Nanobody variants against the bacterial protein TsaE

The nanobody covers a surface of TsaE, a bacterial tRNA threonylcarbamoyladenosine biosynthesis protein, where loops and short helical segments lie beside a set of strands. One part offers a proline, a tyrosine and a tryptophan. The other is more polar, with lysine, glutamate, threonine and histidine side chains. All structures and outcomes here are computed by a structure prediction model, not measured, and real binding may differ.

Target sequence: MPSRRLLADETATRTAGGKLARLVKPPLFVALKGELGAGKTTFAGGFAAGLGHKGAVASPTFAMVNEYRKLTPRVVHMDLYRAGPLDLPGLALEEYFEDAGAVCLVEWPENAGDLLPKDRLEVTLHHAKEGRTLAWHGTGARSKALAAKWRP

Starting binder sequence: EVQLVESGGGVVQPGGSLRLSCAASGFTIGSYRMYWYRQAAGIERELIASIFLDLPPQYVKSVKGRFTISRDNSENTMYLQMNSLRAEDTGLYYCATRAWEEDYPLGVLHWGQGTLVTVSS

A model of the two together, with the target as the first chain:
């Protein structure tokens, strides 16, 4: 059963991301699920801010990948909204997903197909009447341990 | 439960047309990437087309210009219009998706049972 929490507003969504950031150690893959406008990029922004990033975070929908190489651990933020199955080979996603020194935050992870790491933290944001619902669970040993520690 | 049911297959002469349907239940097709695959005897299934939200559909070269993928979100149904059919289009046609409901792993394709298309002279 996934864990769940109500996030009252945008600040709560950012804070949840920041709290996760303080717990992570690379490698880690975070699958950010949710419909358009559900708060995935806000969550990613909070995550980056939790590691010391000072600038705005926008979803890399067109470029698909933004790397934050100065953060520790390094953060790779991806948005696979535009990635169709015929695009995947040219993106070399495996190089990012299996980087032992990085944490990947991936929006629209379902578009990665079979390339998804088996050990991943799945984070789902849904619209709610007031705010968002957040659900999360891990799929492997590392992600399950993280899921158990995270108090968003 | 995610379920996909293909229909519309049949026997057609070269140059003919068929329209395949994929009726979906257990999820909203408008929220997920949907795929058509086909399988000739003794060969692995091959992706032939995909559709996702408002993005342009993708097609493999062998069908581009002849096949058109579409969907009707109100009927929760995806379609494949196949025109200018050739003998090499013969095979079992499957629809598929990677619906990410809480109980389904993200990386797993859900498949229908397939519908047979035979193009013979």
């Amino acid at each position: 059963m996934p864990s769940r929490r109500l996030l009252a507003d945008e600040t709560a969504t950012r804070t949840a991301g920041g709290k996760l950031a303080r717990l992570v150690k690379p490698p880690l893959f975070v699958a950010l699920k949710g419909e358009l406008g559900a708060g995935k990029t806000t969550f990613a922004g909070g995550f980056a801010a939790g590691l010391g990033h000072k600038g705005a975070v926008a979803s890399p929908t067109f470029a698909m990948v933004n790397e934050y190489r100065k953060l520790t651990p390094r953060v790779v933020h991806m948005d696979l909204y535009r990635a169709g199955p015929l695009d995947l080979p040219g993106l070399a996603l495996e190089e990012y997903f299996e980087d032992a020194g990085a944490v990947c935050l991936v929006e629209w992870p379902e578009n990665a197909g079979d390339l998804l790491p088996k050990d991943r933290l799945e984070v789902t944001l849904h619209h709610a009447k007031e705010g968002r619902t957040l659900a999360w669970h891990g799929t492997g040993a590392r992600s399950k341990a993280l899921a158990a520690k995270w108090r968003p | 439960e995610v379920q996909l049911v293909e229909s519309g297959g049949g026997v057609v002469q070269p140059g003919g047309s068929l329209r395949l349907s994929c009726a979906a239940s257990g999820f909203t097709i408008g929220s997920y990437r949907m795929y058509w695959y086909r399988q000739a005897a003794g060969i692995e299934r091959e992706l032939i087309a995909s559709i996702f939200l408002d993005l342009p559909p993708q097609y493999v070269k062998s069908v581009k210009g002849r096949f058109t993928i579409s969907r009707d979100n109100s009927e929760n149904t995806m379609y494949l219009q196949m025109n200018s059919l050739r003998a090499e289009d013969t095979g079992l046609y499957y629809c598929a998706t990677r619906a990410w409901e809480e109980d389904y792993p993200l990386g797993v394709l859900h498949w229908g049972q397939g519908t047979l298309v035979t193009v013979s002279s």

Residues are numbered sequentially along each chain, without an antibody numbering scheme. At the start, the binder's CDR1, CDR2 and nearby framework cover the target from Tyr81 to Asp87, along with Trp108, while CDR3 lies over the region around target Lys33 and Glu110. Each step makes one swap in the reference, meaning the best design so far, and is compared with it.

1. The CDR2 swap p.Gln58Glu gives a predicted gain. Binder Gln58 rests against target Gly84 and Leu86, and forms hydrogen bonds with the Leu86 backbone and with Asp87. Glu58 keeps only the Gly84 contact and brings its negative charge near that of Asp87. Meanwhile, binder framework residue Leu47 picks up a contact with target Leu86. This leucine pairing may offer some compensation, but lost hydrogen bonds and neighbouring like charges would normally be a cost, so the contacts do not readily explain the gain. Glu58 is carried forward.

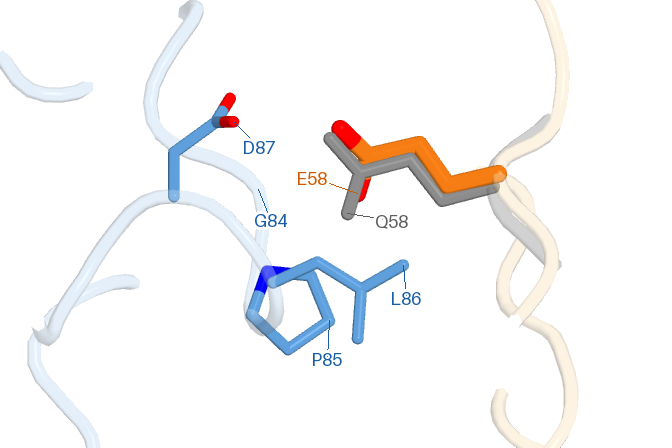
The p.Gln58Glu swap, with the old side chain in gray, the new one in orange, and target Gly84, Pro85, Leu86 and Asp87 in blue. The close-ups each come from a single predicted structure, whose polar contacts are dashed; the text counts only contacts that most of the models share.

2. At the same position, p.Glu58Tyr comes out far behind in the prediction. Binder Glu58 sits against target Gly84, whereas the tyrosine variant cannot be placed reliably on the target. Removing the negative charge beside target Asp87 is evidently not enough to help. Glutamine and glutamate are similar in size and both fit, so the rigid ring may be too bulky here. Glu58 stays.

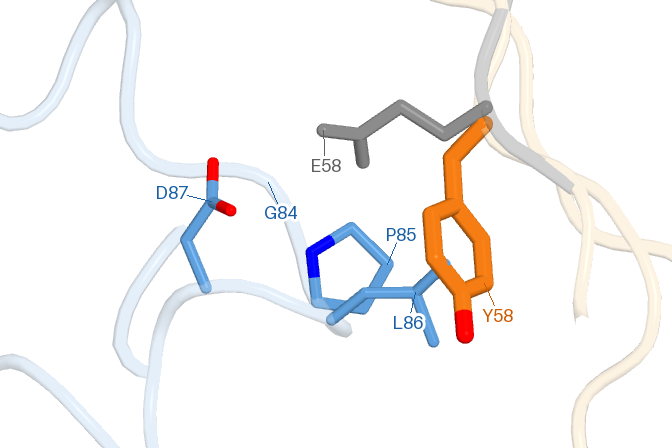
The p.Glu58Tyr variant laid onto the reference pose, beside target Gly84, Pro85, Leu86 and Asp87.

3. With p.Leu53Arg in CDR2, the design is about level by the score. Binder Leu53 touches target Tyr81 and Trp108, while Arg53 touches Tyr81 alone. The hydrocarbon part of arginine can lie against an aromatic ring much as leucine does, which may be why the swap is tolerated. The reference keeps Leu53.

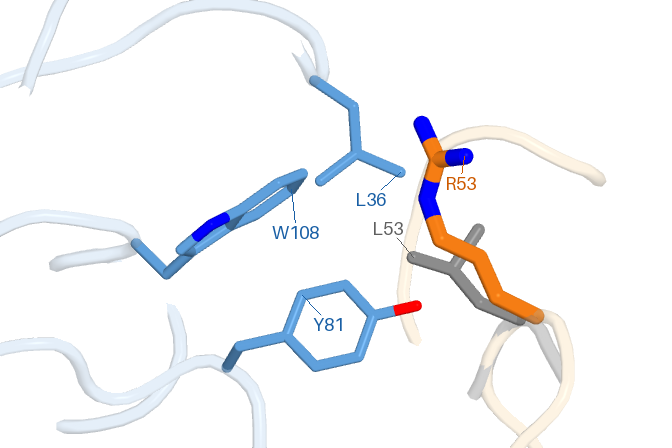
The p.Leu53Arg swap near target Leu36, Tyr81 and Trp108.

4. In CDR1, p.Arg33Gln brings a large predicted loss. Binder Arg33 is among the side chains gathered around target Pro85, and with glutamine the model finds no dependable arrangement of the complex. Glutamine is shorter and uncharged, so arginine's reach or its positive charge may matter on a surface that carries acidic residues. This swap does not separate the two, and Arg33 is retained.

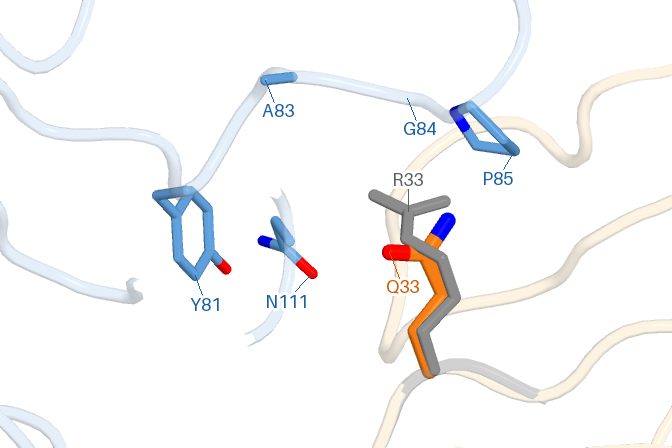
The p.Arg33Gln variant overlaid on the reference pose, with target Tyr81, Ala83, Gly84, Pro85 and Asn111.

5. The CDR3 swap p.Trp100Phe is far inferior by the score. Binder Trp100 lies across target Lys33, Gly34, Glu110 and Thr124, and makes a hydrogen bond to Glu110. The phenylalanine variant has no trustworthy placement. Phenylalanine is smaller and lacks the indole NH, which suggests that this site needs a broad ring, a hydrogen bond donor or both. The swap is dropped.

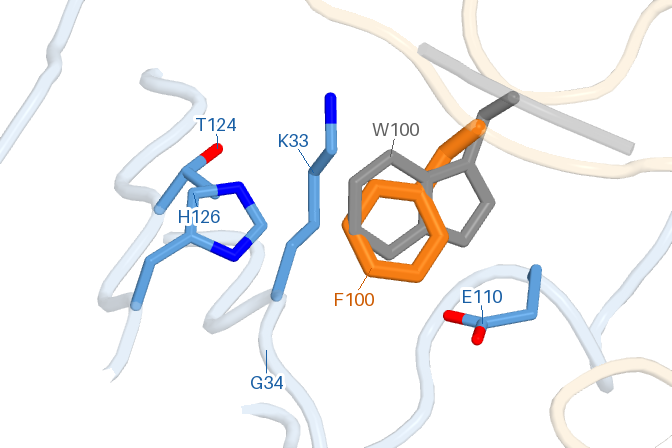
The p.Trp100Phe swap among target Lys33, Gly34, Glu110, Thr124 and His126.

6. Further along CDR3, p.Leu106Tyr falls far behind in the prediction. Binder Leu106 nestles among target Lys33, Pro109, Glu110, Leu116 and Glu122, where strands meet a short helix and a loop. Charged side chains have hydrocarbon stems, so together with proline and leucine they can make a seat for a nonpolar group. With tyrosine the binder's position becomes uncertain, plausibly because the long, flat side chain does not fit that seat. Leu106 stays.

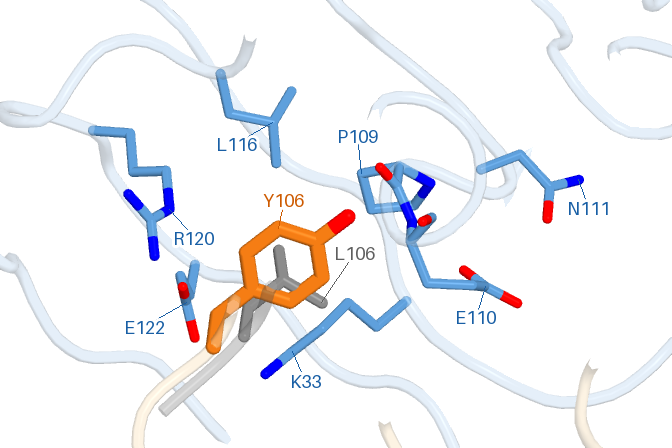
The p.Leu106Tyr swap with nearby target residues, including Lys33, Pro109, Glu110, Leu116 and Glu122.

7. The swap p.Leu106Phe is a predicted loss. Binder Phe106 still meets target Lys33 and Glu122 but gives up leucine's contacts with Pro109, Glu110 and Leu116. The effect spreads within CDR3, as binder Trp100 loses both its packing and its hydrogen bond with target Glu110. Being hydrophobic thus seems insufficient at position 106, where a ring may hold the loop away from the target's helix. The reference is unchanged.

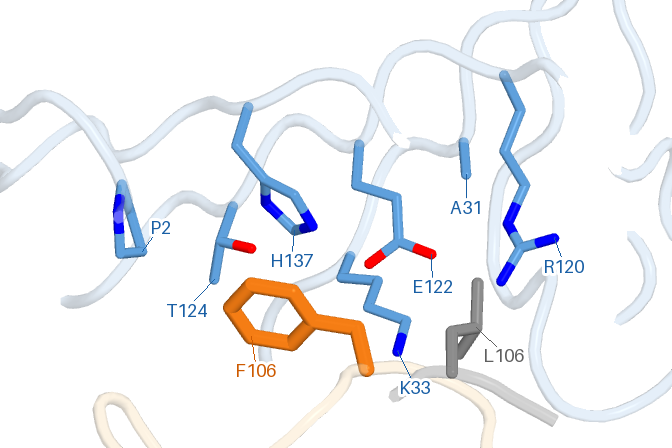
The p.Leu106Phe swap with surrounding target residues, including Ala31, Lys33, Arg120, Glu122 and Thr124.

8. Back at position 100, p.Trp100Tyr is inferior by the score. Binder Tyr100 stays against target Lys33 and forms a hydrogen bond to the backbone of Gly34, but tryptophan's packing against Gly34, Glu110 and Thr124 is gone, as is its bond to Glu110. Elsewhere, binder Glu102 gains a contact with target Ala135. The hydroxyl may be what lets tyrosine hold a defined position where phenylalanine does not, although it covers less of the site than the indole. Trp100 is kept.

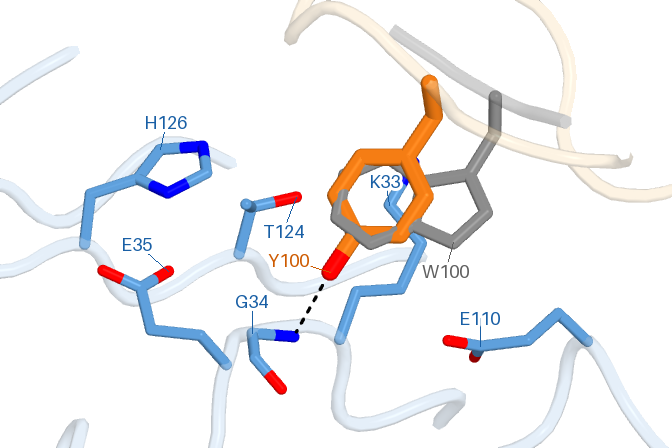
The p.Trp100Tyr swap beside target Lys33, Gly34, Glu35, Glu110, Thr124 and His126.

9. The swap p.Trp100Lys produces a large predicted loss. Where binder Trp100 spans the surface between target Lys33 and Glu110, the lysine variant yields no reliable complex. Lysine could in principle pair with Glu110, but it would also bring a positive charge near target Lys33, and its thin, flexible chain probably cannot replace a flat ring. It is not carried forward.

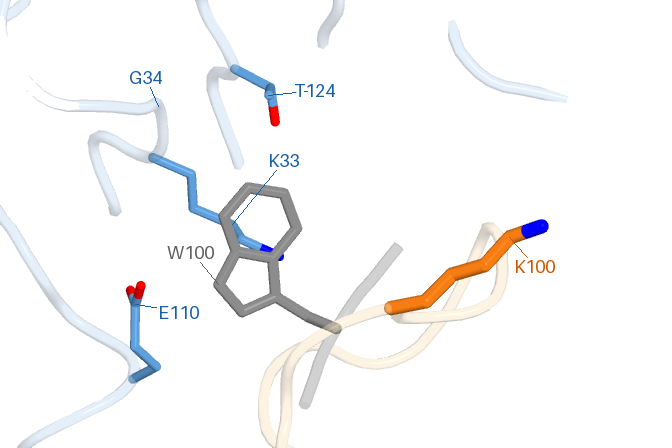
The p.Trp100Lys swap with target Lys33, Gly34, Glu110 and Thr124.

10. With p.Leu106Gln, the design is far inferior by the score. Binder Leu106 contacts nonpolar target residues such as Pro109 and Leu116, and the model cannot settle the glutamine variant on the target. Glutamine is close to leucine in size, so polarity is the likelier problem, since an amide is costly to bury without hydrogen bond partners. Together with the aromatic swaps, this suggests that both shape and nonpolar character matter. Leu106 remains.

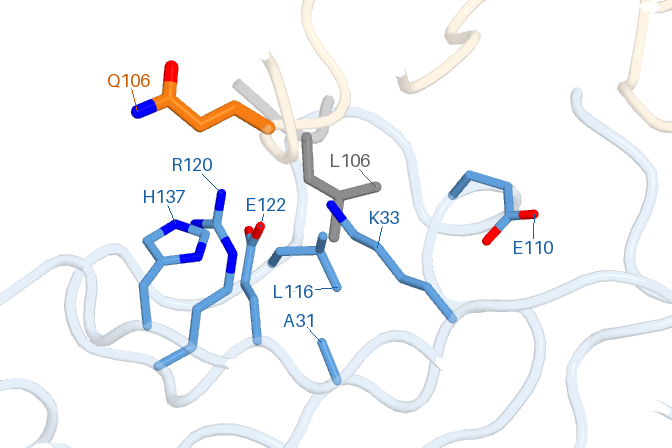
The p.Leu106Gln swap among target residues including Lys33, Glu110, Leu116, Arg120 and Glu122.

11. In CDR2, p.Phe52Glu comes out far behind in the prediction. Binder Phe52 leans on target Tyr81 and Trp108, forming an aromatic cluster across the interface. The glutamate variant is too uncertainly positioned for its contacts to be read. The swap probably both removes ring packing and puts a carboxylate where it is poorly solvated. The reference keeps Phe52.

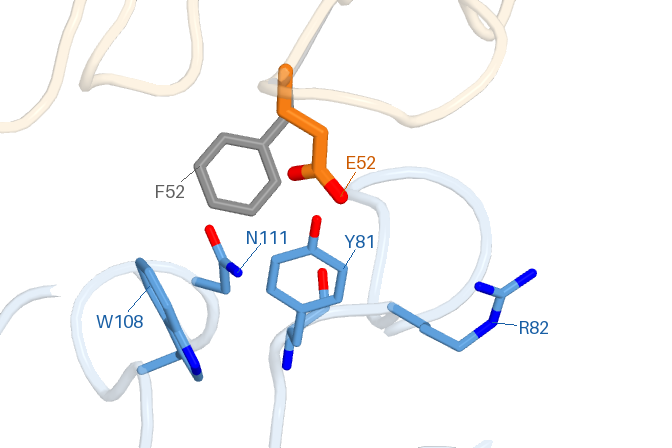
The p.Phe52Glu variant set onto the reference pose, near target Tyr81, Arg82, Trp108 and Asn111.

12. The CDR1 swap p.Tyr35His gives a predicted loss. Binder Tyr35 and its replacement both lie against target Pro85, so the contacts alone do not explain the difference. Proline often stacks well on electron-rich aromatic rings, and the smaller, more polar imidazole may be a poorer partner. Tyr35 stays.

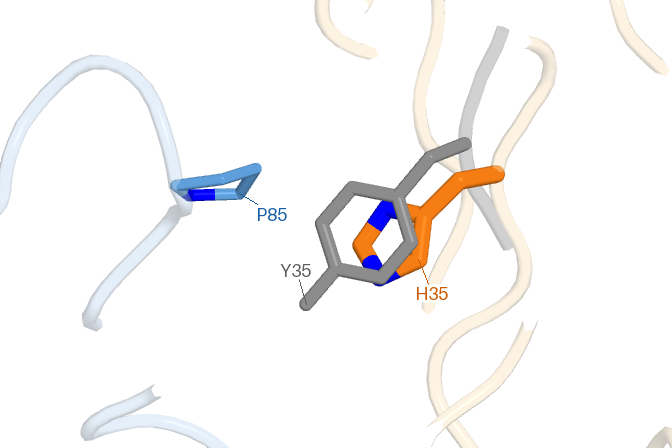
The p.Tyr35His swap next to target Pro85.

13. In CDR3, p.Trp100Arg is far inferior by the score. Binder Trp100 both packs against target Glu110 and donates a hydrogen bond to it, while the arginine variant has no dependable placement. Arginine offers a planar group and donors of its own, yet it fares like lysine. The inference is that a donor helps here when it comes on a neutral aromatic ring. Trp100 is retained.

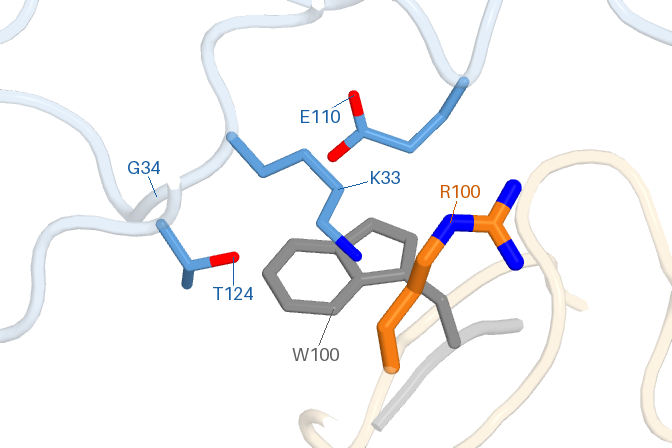
The p.Trp100Arg swap with target Lys33, Gly34, Glu110 and Thr124.

14. Near the beginning of CDR3, p.Arg98Tyr comes out ahead in the prediction. Binder Arg98 and Tyr98 both rest on target Gly113. In the starting design Arg98 also forms a salt bridge with target Asp114, but that bridge is already absent from the reference. Glycine leaves the backbone exposed, and a flat ring may cover it better than a flexible charged chain, although the contact partner is the same. Tyr98 joins Glu58 in the reference.

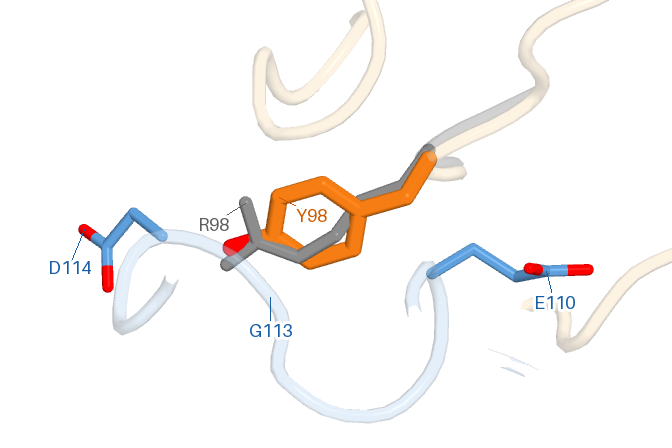
The p.Arg98Tyr swap near target Glu110, Gly113 and Asp114.

15. Also in CDR3, p.Tyr104Leu is superior by the score. Neither tyrosine nor leucine at this binder position makes a consistent contact with the target, so the contacts offer no explanation. An effect on the shape of the loop that carries binder Trp100 and Leu106 is possible but unproven. Leu104 is carried forward.

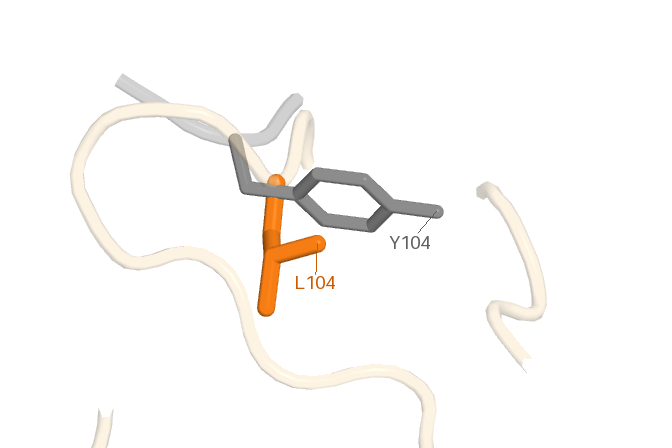
The p.Tyr104Leu swap, with no target residue close enough to be drawn.

16. Applied to the reference that now holds Tyr98 and Leu104, p.Trp100Tyr brings a large predicted loss. Here binder Trp100 covers target Lys33, Gly34, Glu110, Thr124 and His126. Tyr100 packs against only Lys33 and Glu110, and its hydrogen bond goes to the Gly34 backbone instead of Glu110. The loss is greater than in step 8, perhaps because tryptophan now also reaches His126 and there is more to give up. Trp100 stays.

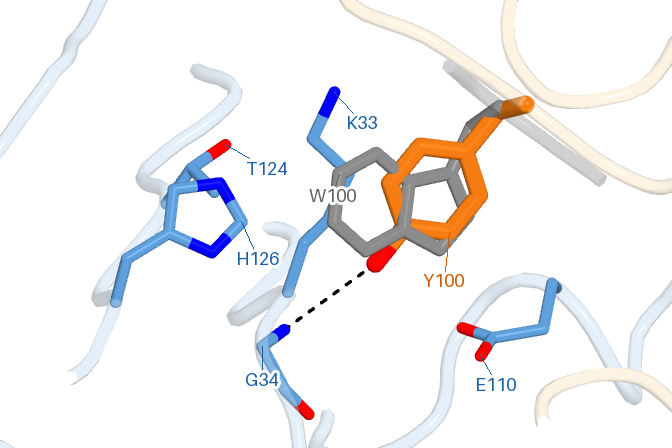
The p.Trp100Tyr swap among target Lys33, Gly34, Glu110, Thr124 and His126.

The best design overall is the reference from step 15, p.Gln58Glu/p.Arg98Tyr/p.Tyr104Leu. It comes out far ahead of the start in the prediction, and its interface is modelled with moderate confidence.

Final binder sequence: EVQLVESGGGVVQPGGSLRLSCAASGFTIGSYRMYWYRQAAGIERELIASIFLDLPPEYVKSVKGRFTISRDNSENTMYLQMNSLRAEDTGLYYCATYAWEEDLPLGVLHWGQGTLVTVSS

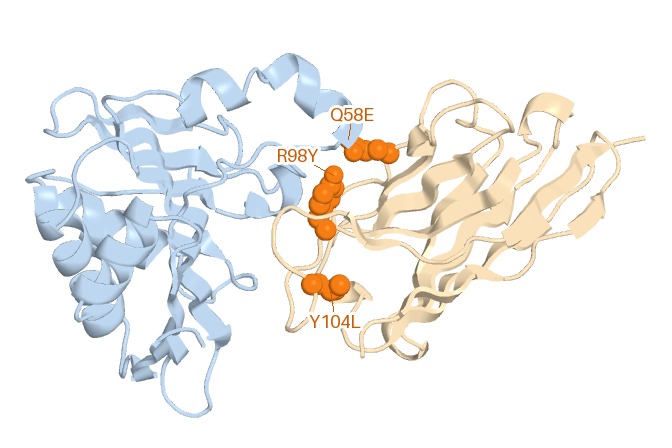
The whole final complex, with the target in pale blue, the binder in pale orange and the side chains changed by p.Gln58Glu/p.Arg98Tyr/p.Tyr104Leu as orange spheres.

The final model also shows hydrogen bonds that the start lacks, all from unchanged residues. Binder Arg33 bonds to target Asn111, binder Asp54 to target Tyr81, and the backbone of binder Leu106 to target Arg120. The starting salt bridge between binder Glu102 and target Arg4 is no longer seen.

On the surface around target Lys33 and Glu110, the predictions favor closely fitting, uncharged side chains, despite the many charges there. Binder position 100 does best with tryptophan, whose broad ring also donates a hydrogen bond to target Glu110. Smaller rings and positively charged chains fall behind it. Position 106 does best with leucine, which is compact and nonpolar, while rings and a polar amide are disfavored. Tyrosine is preferred to arginine at binder position 98, over target Gly113, and leucine to tyrosine at position 104, for reasons the contacts do not reveal.

On the other part of the site, the predictions favor binder Phe52 against target Tyr81 and Trp108, and binder Arg33 and Tyr35 around target Pro85, alongside the untested binder residues Leu47 and Ser50. Binder position 53 accepts leucine or arginine, and position 58 does best with glutamate even though target Asp87 is close. The changes they disfavor here are an acid in place of the ring at 52, a shorter neutral chain at 33, a smaller polar ring at 35 and a bulky ring at 58.